# Reviewing a helical minibinder against an IraD/Gp25-like protein

The surface covered by the binder was a largely hydrophobic patch, formed mostly by loops with a few helix and strand residues. It belonged to the target, an IraD/Gp25-like domain-containing protein from Actinomycetota, whose sequence here may represent a single domain.

Target sequence: MAKHGDFIGAGWSFPTSVTPAGTIRLITGSEEIDASIRMILSTIPGERVMRPEFGCRMWSLIFAPLTAGTLGQIEQYVREALDRWEPRIDVDRVIAVADQESAEVKIELDYRMRSTNDVRNLVFPFYTIPGEGGVA

Starting binder, 66 residues: NEREEIKEELHETQVVHDEILHEGAVFFKKYAPKGMSKEQLKIAREFKKVLTKLSERIDELKEMLQ

Here is the predicted structure of the unmutated complex.
Amino acid sequence: MAKHGDFIGAGWSFPTSVTPAGTIRLITGSEEIDASIRMILSTIPGERVMRPEFGCRMWSLIFAPLTAGTLGQIEQYVREALDRWEPRIDVDRVIAVADQESAEVKIELDYRMRSTNDVRNLVFPFYTIPGEGGVA
Amino acid sequence: NEREEIKEELHETQVVHDEILHEGAVFFKKYAPKGMSKEQLKIAREFKKVLTKLSERIDELKEMLQ
């Protein structure tokens, strides 16, 4: 914990983002957690050389058919990744909903921040190969 | 020993499968949110084709060990 001015209540987090206009943008606790969740879900295990287990194993399903079984596996992998890598939240619900036309899986996440007991939600898009390779 | 040879092929095939899956996922993650071109979709489908063949071979080898 090498931070000065970390506004867990101080209003700054490090590293600090800076807008194109040069103003310092405060990153709130909820924005930081949202960014963390998105980073975990968008990371393929093995991408981080120094932390190869970091990320979400749902990427192993990127070429799998979009069956109820695959959607259930996505839900399980998302929960496992967040439980392991984002300790500041409790995951209440994960639902994977397939859109066969767009080849998109919308991952609906309901979670609760442990520090404030705030309930929040997030939708993460997980794109698959169009055409749901069902026919020959 | 034939059984040991089958186990070795299974392991090697699994390693190749997992490596190709990882590369395909990296490729797809990079391009899919922006909308894939026709050529990029063709590459993604080739990943799927190769992975399907490797999976079928893995299943065959597992059956031989039963």
């Amino acid at each position: 914990m090498a931070k000065h001015g970390d506004f867990i209540g101080a209003g700054w987090s490090f590293p600090t983002s800076v807008t194109p206009a040069g103003t310092i943008r405060l990153i709130t606790g909820s924005e930081e957690i949202d960014a963390s969740i998105r980073m975990i879900l968008s990371t393929i295990p093995g991408e981080r050389v120094m932390r190869p287990e970091f990320g979400c194993r749902m990427w192993s399903l990127i070429f799998a058919p979009l069956t109820a079984g695959t959607l259930g596996q996505i839900e399980q992998y998302v929960r496992e990744a967040l439980d392991r890598w984002e300790p500041r939240i409790d995951v209440d619900r994960v639902i994977a909903v397939a859109d066969q036309e767009s080849a998109e899986v919308k991952i609906e996440l309901d979670y609760r921040m442990r520090s404030t007991n705030d309930v929040r939600n997030l939708v993460f898009p997980f794109y698959t190969i169009p055409g749901e390779g069902g026919v020959a | 020993n034939e059984r040991e040879e089958i186990k070795e092929e299974l392991h090697e095939t699994q390693v190749v499968h997992d490596e190709i899956l990882h590369e395909g996922a990296v490729f797809f993650k990079k391009y899919a949110p922006k909308g894939m071109s026709k050529e990029q979709l063709k590459i993604a489908r080739e990943f799927k084709k190769v992975l399907t063949k490797l999976s079928e071979r893995i299943d065959e080898l597992k059956e031989m060990l039963q």

Binder helix 1 ran across target I44, W59 and I62 toward Y127, while helix 2 covered target F63, I129 and P130. All structures and binding effects described here were predicted by computation, and none was measured in a laboratory. Each step was made on, and compared with, the working design, meaning the best one so far.

## 1. G24→W + K29→S

In helix 1, G24 only grazed target F63. Binder K29 lay against target I44 and W59, hydrogen-bonded to the S42 backbone and formed a salt bridge with E47. The pair brought a large predicted loss and was dropped. The variant could not be placed reliably. Serine was probably too short to replace lysine, and tryptophan may have crowded the interface, but their effects were not separated.

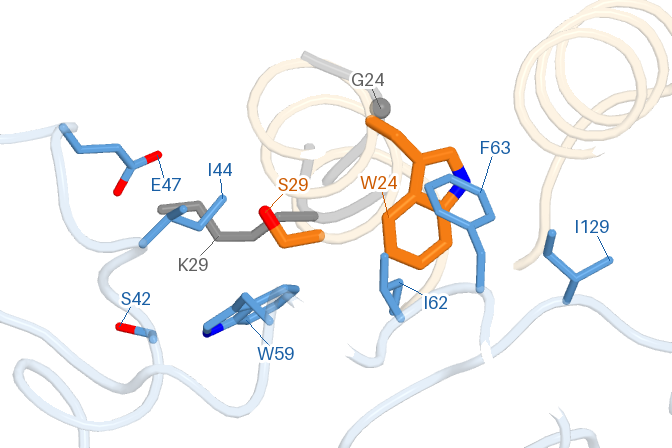
G24→W + K29→S laid onto the earlier pose near target S42, E47, W59 and F63, with old side chains gray, new ones orange and target residues blue. Only one of the repeated predictions is pictured each time, with dashes for its possible hydrogen bonds; only those that persist from model to model count as bonds in the text.

## 2. F28→Y

The ring of F28, on helix 1, sat among target I62, Y127, T128 and I129. Tyrosine gave a predicted loss, with no dependable model of the complex. Its hydroxyl may have been costly to bury among mostly nonpolar neighbors.

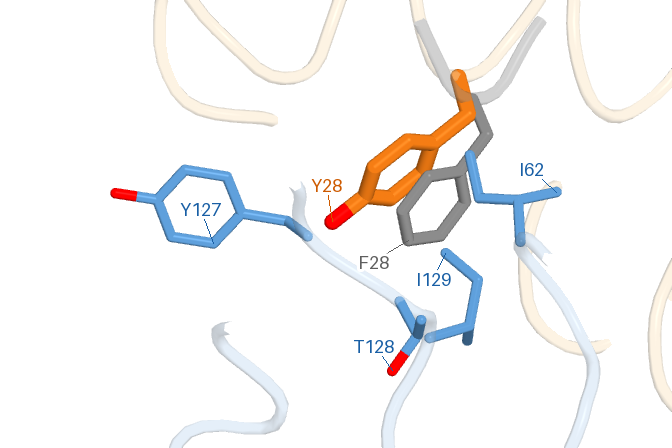
F28→Y among target I62, Y127, T128 and I129.

## 3. L51→F

From helix 2, L51 leaned on target F63. Predicted binding stayed about level, so leucine remained. Phenylalanine met the same partner, while binder V26 lost touch with target I44. An aromatic ring apparently added little to what leucine already supplied.

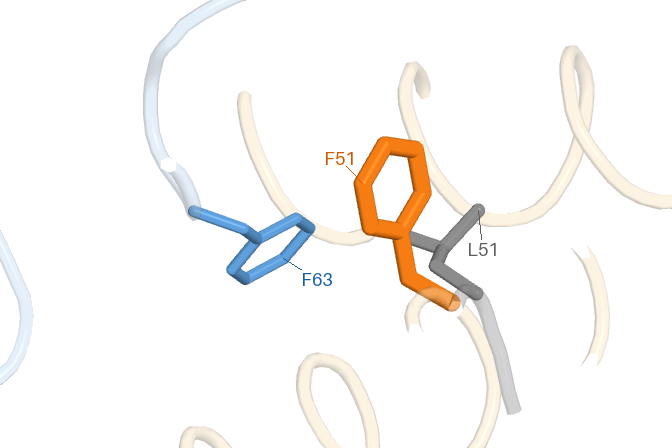
L51→F beside target F63.

## 4. G24→L

This step changed G24 alone, where helix 1 skimmed target F63. A predicted loss followed, and the binding arrangement was uncertain. Together with step 1, this suggested that the helix passed too close to the target to admit a bulky side chain.

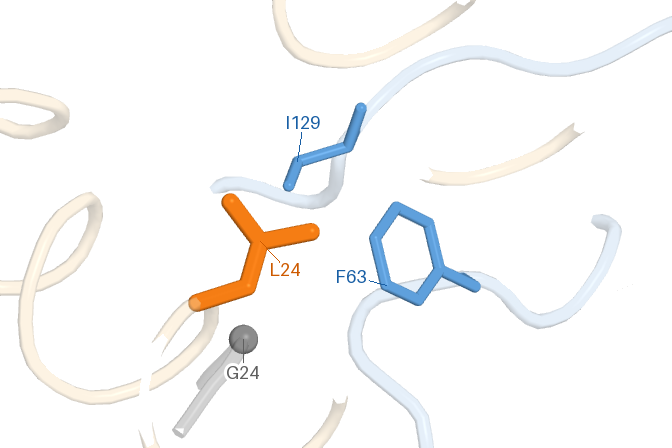
G24→L near target F63 and I129.

## 5. M36→F

M36, in the loop between the binder's helices, had no lasting contact with the target. The change produced a predicted gain and entered the working design. F36 rested on target P130, and binder F28 traded target Y127 for F63. Aromatic rings often pack well against proline, which may explain the benefit in this setting.

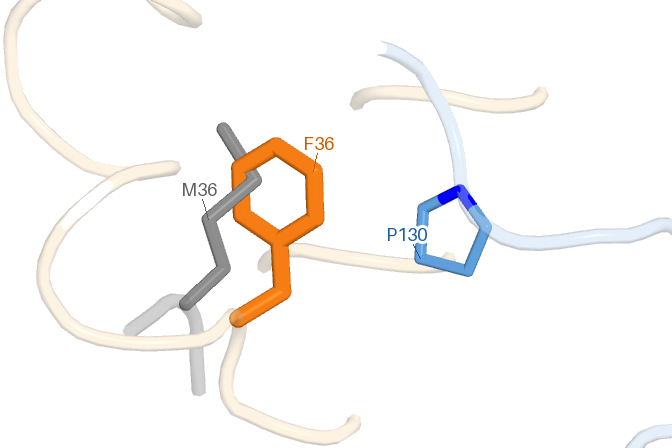
M36→F beside target P130.

## 6. K38→M

K38, early in helix 2, had no regular partner on the target. The prediction hardly moved, and the change was not kept. Methionine found no partner either, so the position probably lay outside the interface.

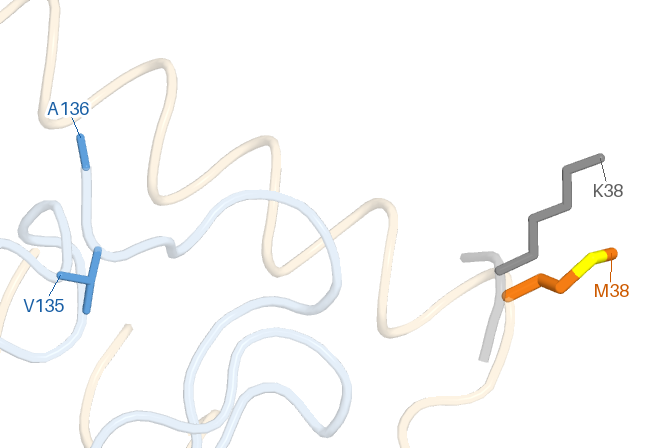
K38→M with target V135 and A136.

## 7. F28→M + E56→K

Binder F28 now touched target I62, F63, T128 and I129, whereas E56 on helix 2 made no persistent contact. The result was a large predicted gain, and both changes were carried forward. M28 kept the same partners, K56 stayed clear of the target, and binder H22 let go of target I44. Flexible methionine may have fitted better than a rigid ring, but the contacts did not explain the gain, and the charge reversal could also have contributed.

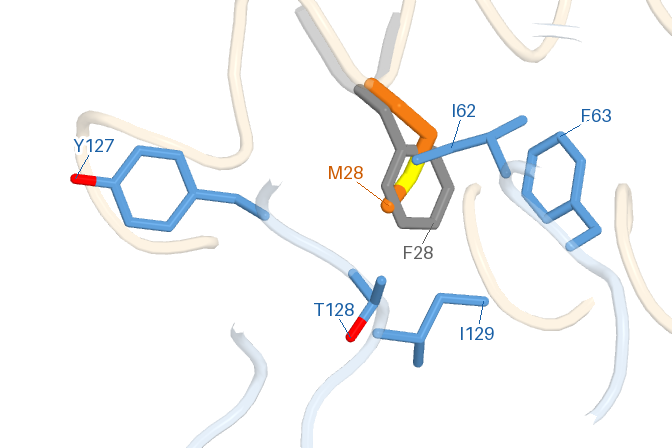
F28→M among target I62, F63, T128 and I129.

## 8. L21→Y + L41→K

L21 on helix 1 covered target S60 and F63, and L41 on helix 2 met target P130. Replacing both caused a large predicted loss. Y21 nevertheless reached target I62 and hydrogen-bonded to the backbone of S60 and F63. K41 still touched target P130, while binder H22 shifted from target G46 to I44. The new bonds may not have repaid the cost of putting polar groups at hydrophobic contacts.

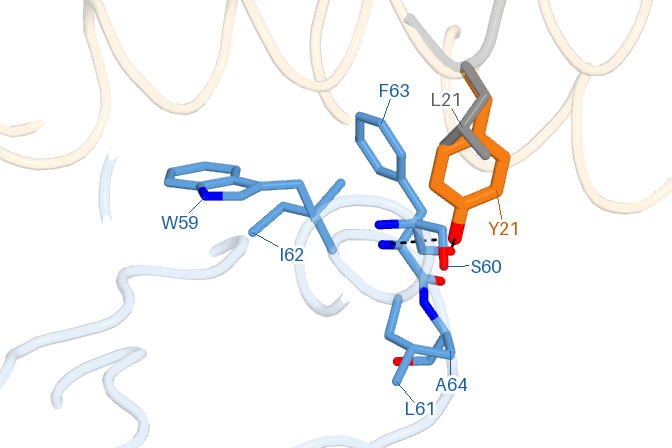
L21→Y near target S60, I62 and F63.

## 9. L21→G + A25→K

A turn apart on helix 1, L21 contacted target S60 and F63, and A25 faced target I44 and W59. This combination registered a predicted loss. G21 held no stable contact, and although K25 kept alanine's partners, binder H22 and V26 parted from target G46 and I44, respectively. Missing leucine packing, crowding by lysine or both could have been responsible.

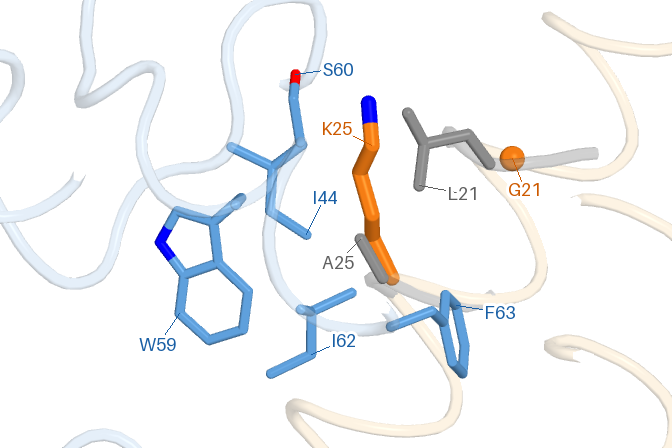
L21→G + A25→K with target I44, W59, S60 and F63.

## 10. F36→L + F47→I

Loop residue F36 lay on target P130, and F47 of helix 2 lay on target F63. Neither a gain nor a loss was predicted, and both rings stayed in the working design. I47 maintained its contact, while L36 only brushed the proline. Unless the changes offset each other, neither ring seemed essential.

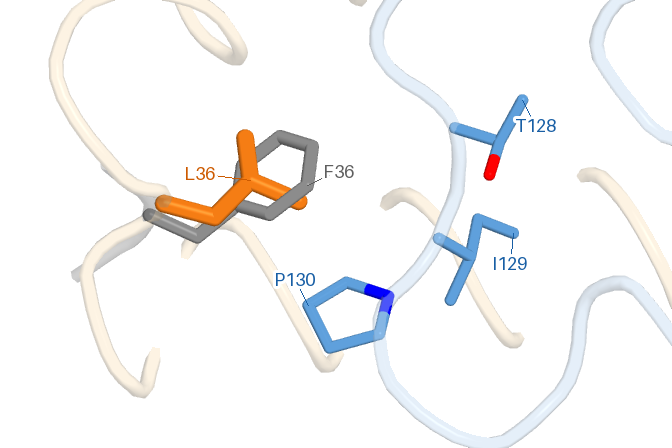
F36→L near target T128, I129 and P130.

## 11. L41→T + R45→F

On helix 2, L41 pressed against target P130, while R45 lightly touched target I129 and P130. The outcome was a predicted loss. F45 settled against target I129, but T41 fell out of contact. The added ring possibly failed to compensate for exchanging leucine for a shorter, polar residue less suited to a helix.

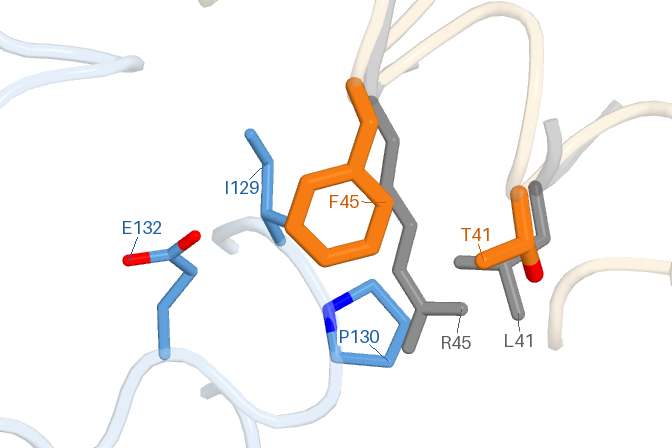
L41→T + R45→F with target I129, P130 and E132.

## 12. H22→F + A25→I

In helix 1, H22 bordered target G46 and E47, and A25 sat against target I44 and W59. Together the changes led to a predicted loss. F22 contacted target I44 instead, I25 retained alanine's partners, and binder V26 lost its hold on I44. The larger side chains may have competed for room around that residue.

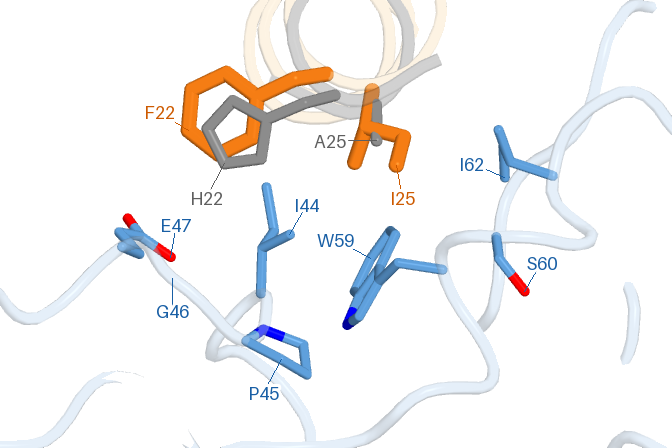
H22→F + A25→I near target I44, G46, E47 and W59.

## 13. M28→R + F36→L

Binder M28 nestled among target I62, F63, T128 and I129, with binder F36 on target P130. A large predicted loss resulted. R28 exchanged target F63 for Y127 and hydrogen-bonded to the T128 backbone, while L36 merely grazed I129. Binder R45 reached target E132, but binder A25 and K48 lost target I44 and I129, respectively. Since F36→L was tolerated in step 10, a charge in the hydrophobic site was the likelier cause.

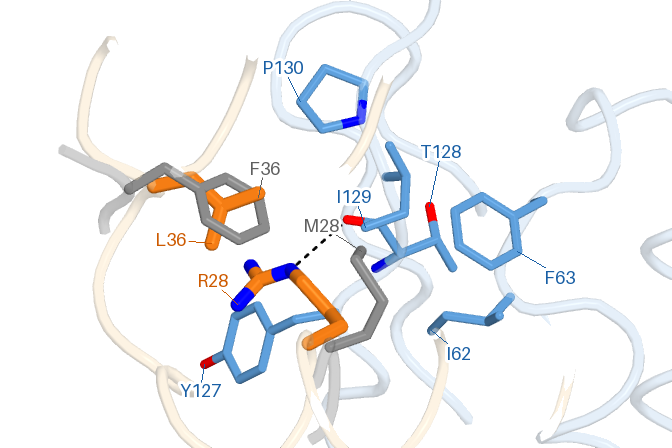
M28→R + F36→L among target I62, F63, T128, I129 and P130.

## 14. A25→F

The methyl group of binder A25 fitted against target I44 and W59. Phenylalanine alone was enough for a large predicted loss. The ring touched both residues, but binder K29 ceased packing against either, and binder V26 left I44 as L21 reached it. The extra bulk appeared to displace its neighbors.

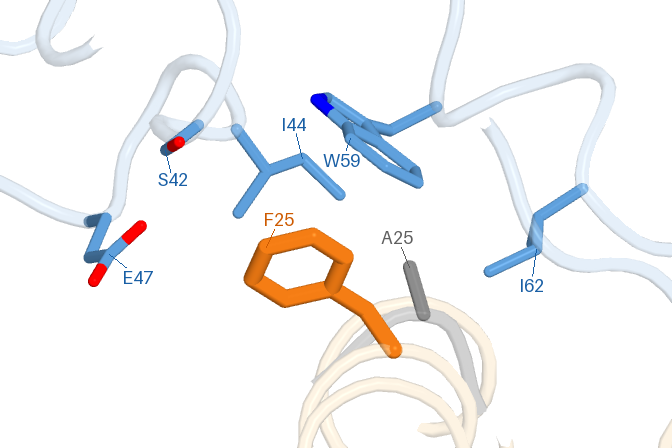
A25→F near target S42, I44, E47 and W59.

## 15. A25→E + P33→S

A25 adjoined target I44 and W59, and P33, at the end of helix 1, met target Y127. The variant showed a predicted loss. Both new residues kept those partners, and E25 added a hydrogen bond to the target S60 backbone, but binder H22 and V26 lost target G46 and I44, respectively. Crowding at position 25 was again plausible, though serine may have shared the blame.

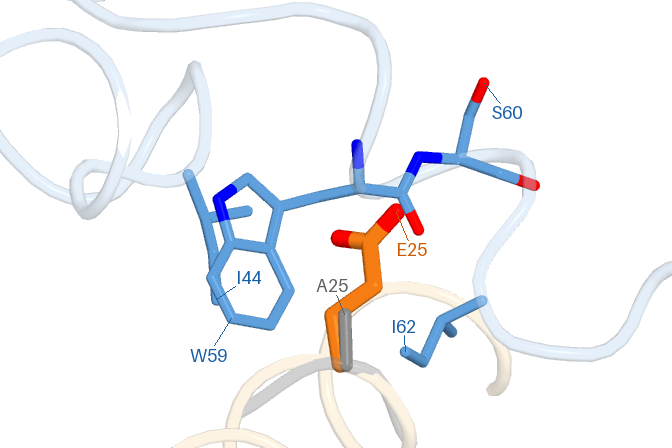
A25→E with target I44, W59 and S60.

## 16. F36→Y + A44→L

F36 in the loop contacted target P130, and A44 on helix 2 contacted target I129. The predicted loss was large. Y36 stayed on the proline, L44 extended to target F63, and binder A25 picked up target I62. However, binder L41 came off target P130, and H22 off target G46. Leucine may have wedged helix 2 outward, although a penalty from the tyrosine hydroxyl could not be excluded.

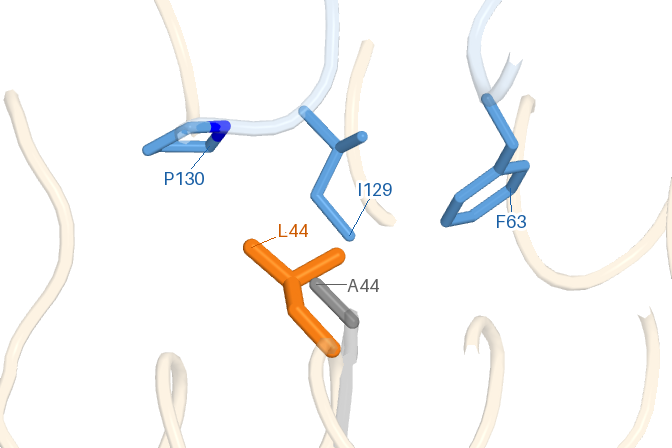
A44→L near target F63, I129 and P130.

## 17. K29→Q

K29 on helix 1 spanned target I44 and W59, bonding to the S42 backbone and pairing with E47. Glutamine incurred a predicted loss. It preserved the packing and hydrogen bond but not the salt bridge, and binder H22 slipped from target G46. This pointed to a useful role for the positive charge.

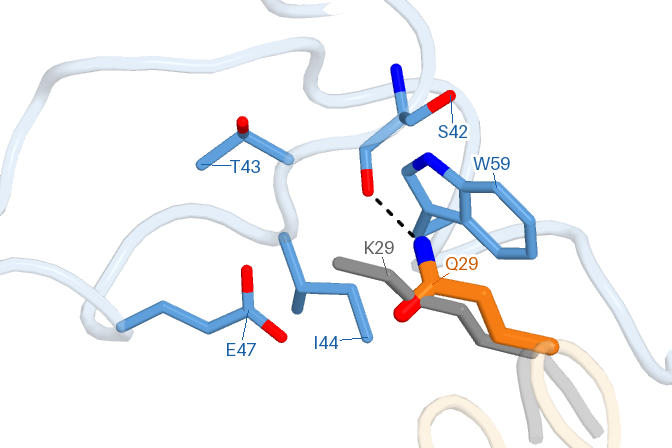
K29→Q among target S42, I44, E47 and W59.

## 18. P33→I + K48→N

Binder P33 touched target Y127, while K48 on helix 2 ran along target F63 and I129 to a salt bridge with E132. This step ended in a large predicted loss. I33 made no consistent contact, and N48 kept only F63 and I129. Binder H22, K29 and F36 also lost target G46, I44 and P130, respectively. Either the missing charge pair or a reshaped turn without proline could have loosened the interface.

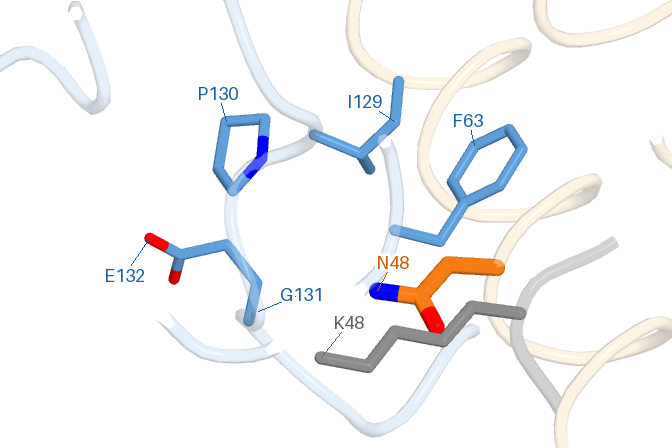
K48→N with target F63, I129 and E132.

## 19. F36→M

This change restored the binder's original loop residue where F36 lay against target P130. Predicted binding was essentially unchanged, and F36 was retained. M36 only skimmed target T128, I129 and P130, and binder L21 lost target F63. The ring's advantage in step 5 may have faded after step 7, for reasons the contacts did not reveal.

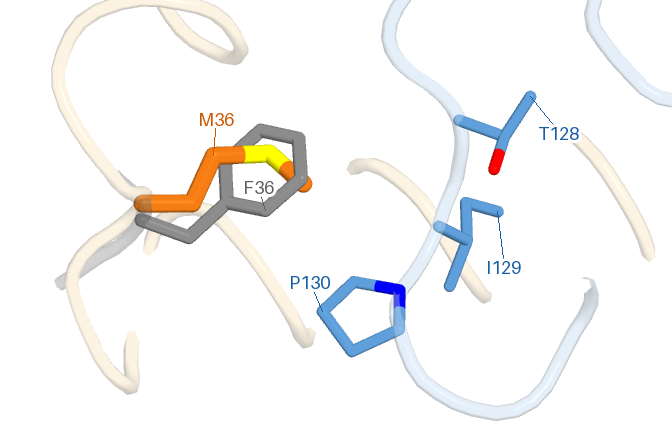
F36→M beside target T128, I129 and P130.

## The resulting design and what the target favored

The best design carried M36→F from step 5 and F28→M + E56→K from step 7. It showed a large predicted gain over the start, with a confidently modelled interface.

Final sequence: NEREEIKEELHETQVVHDEILHEGAVFMKKYAPKGFSKEQLKIAREFKKVLTKLSKRIDELKEMLQ

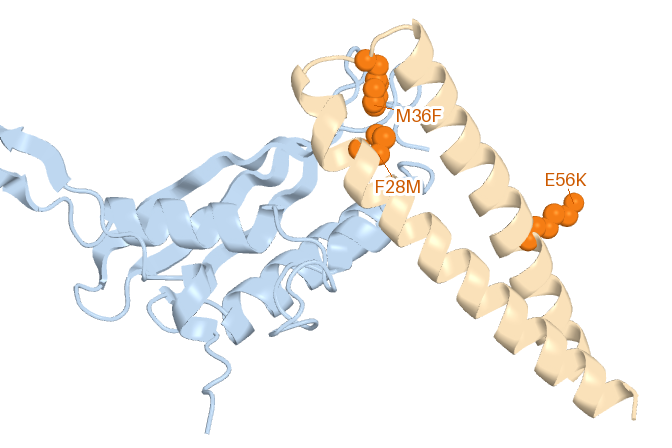
The final complex, with the target pale blue, the binder pale orange and side chains that differ from the start as orange spheres.

The predictions favored a hydrophobic center flanked by lysines. Binder position 28 suited a nonpolar side chain against target I62, F63, T128 and I129, with methionine best, though tested only alongside K56. Binder K29 paired with target E47, and K48 with target E132, the evidence being more direct for K29. Leucines at 21 and 41 and proline at 33 seemed worth keeping, although they were changed only in pairs. Positions 47 and 51, over target F63, accepted other hydrophobic residues, as did position 36 near target P130, where the benefit of phenylalanine depended on the surrounding design.

The predictions also favored small residues at close approaches: glycine at binder position 24, alanine at 25 and, less certainly, alanine at 44. They argued against bulk at those sites, polar or charged groups at 28, and giving up either salt bridge. No variant that added a hydrogen bond to the target backbone achieved a predicted gain.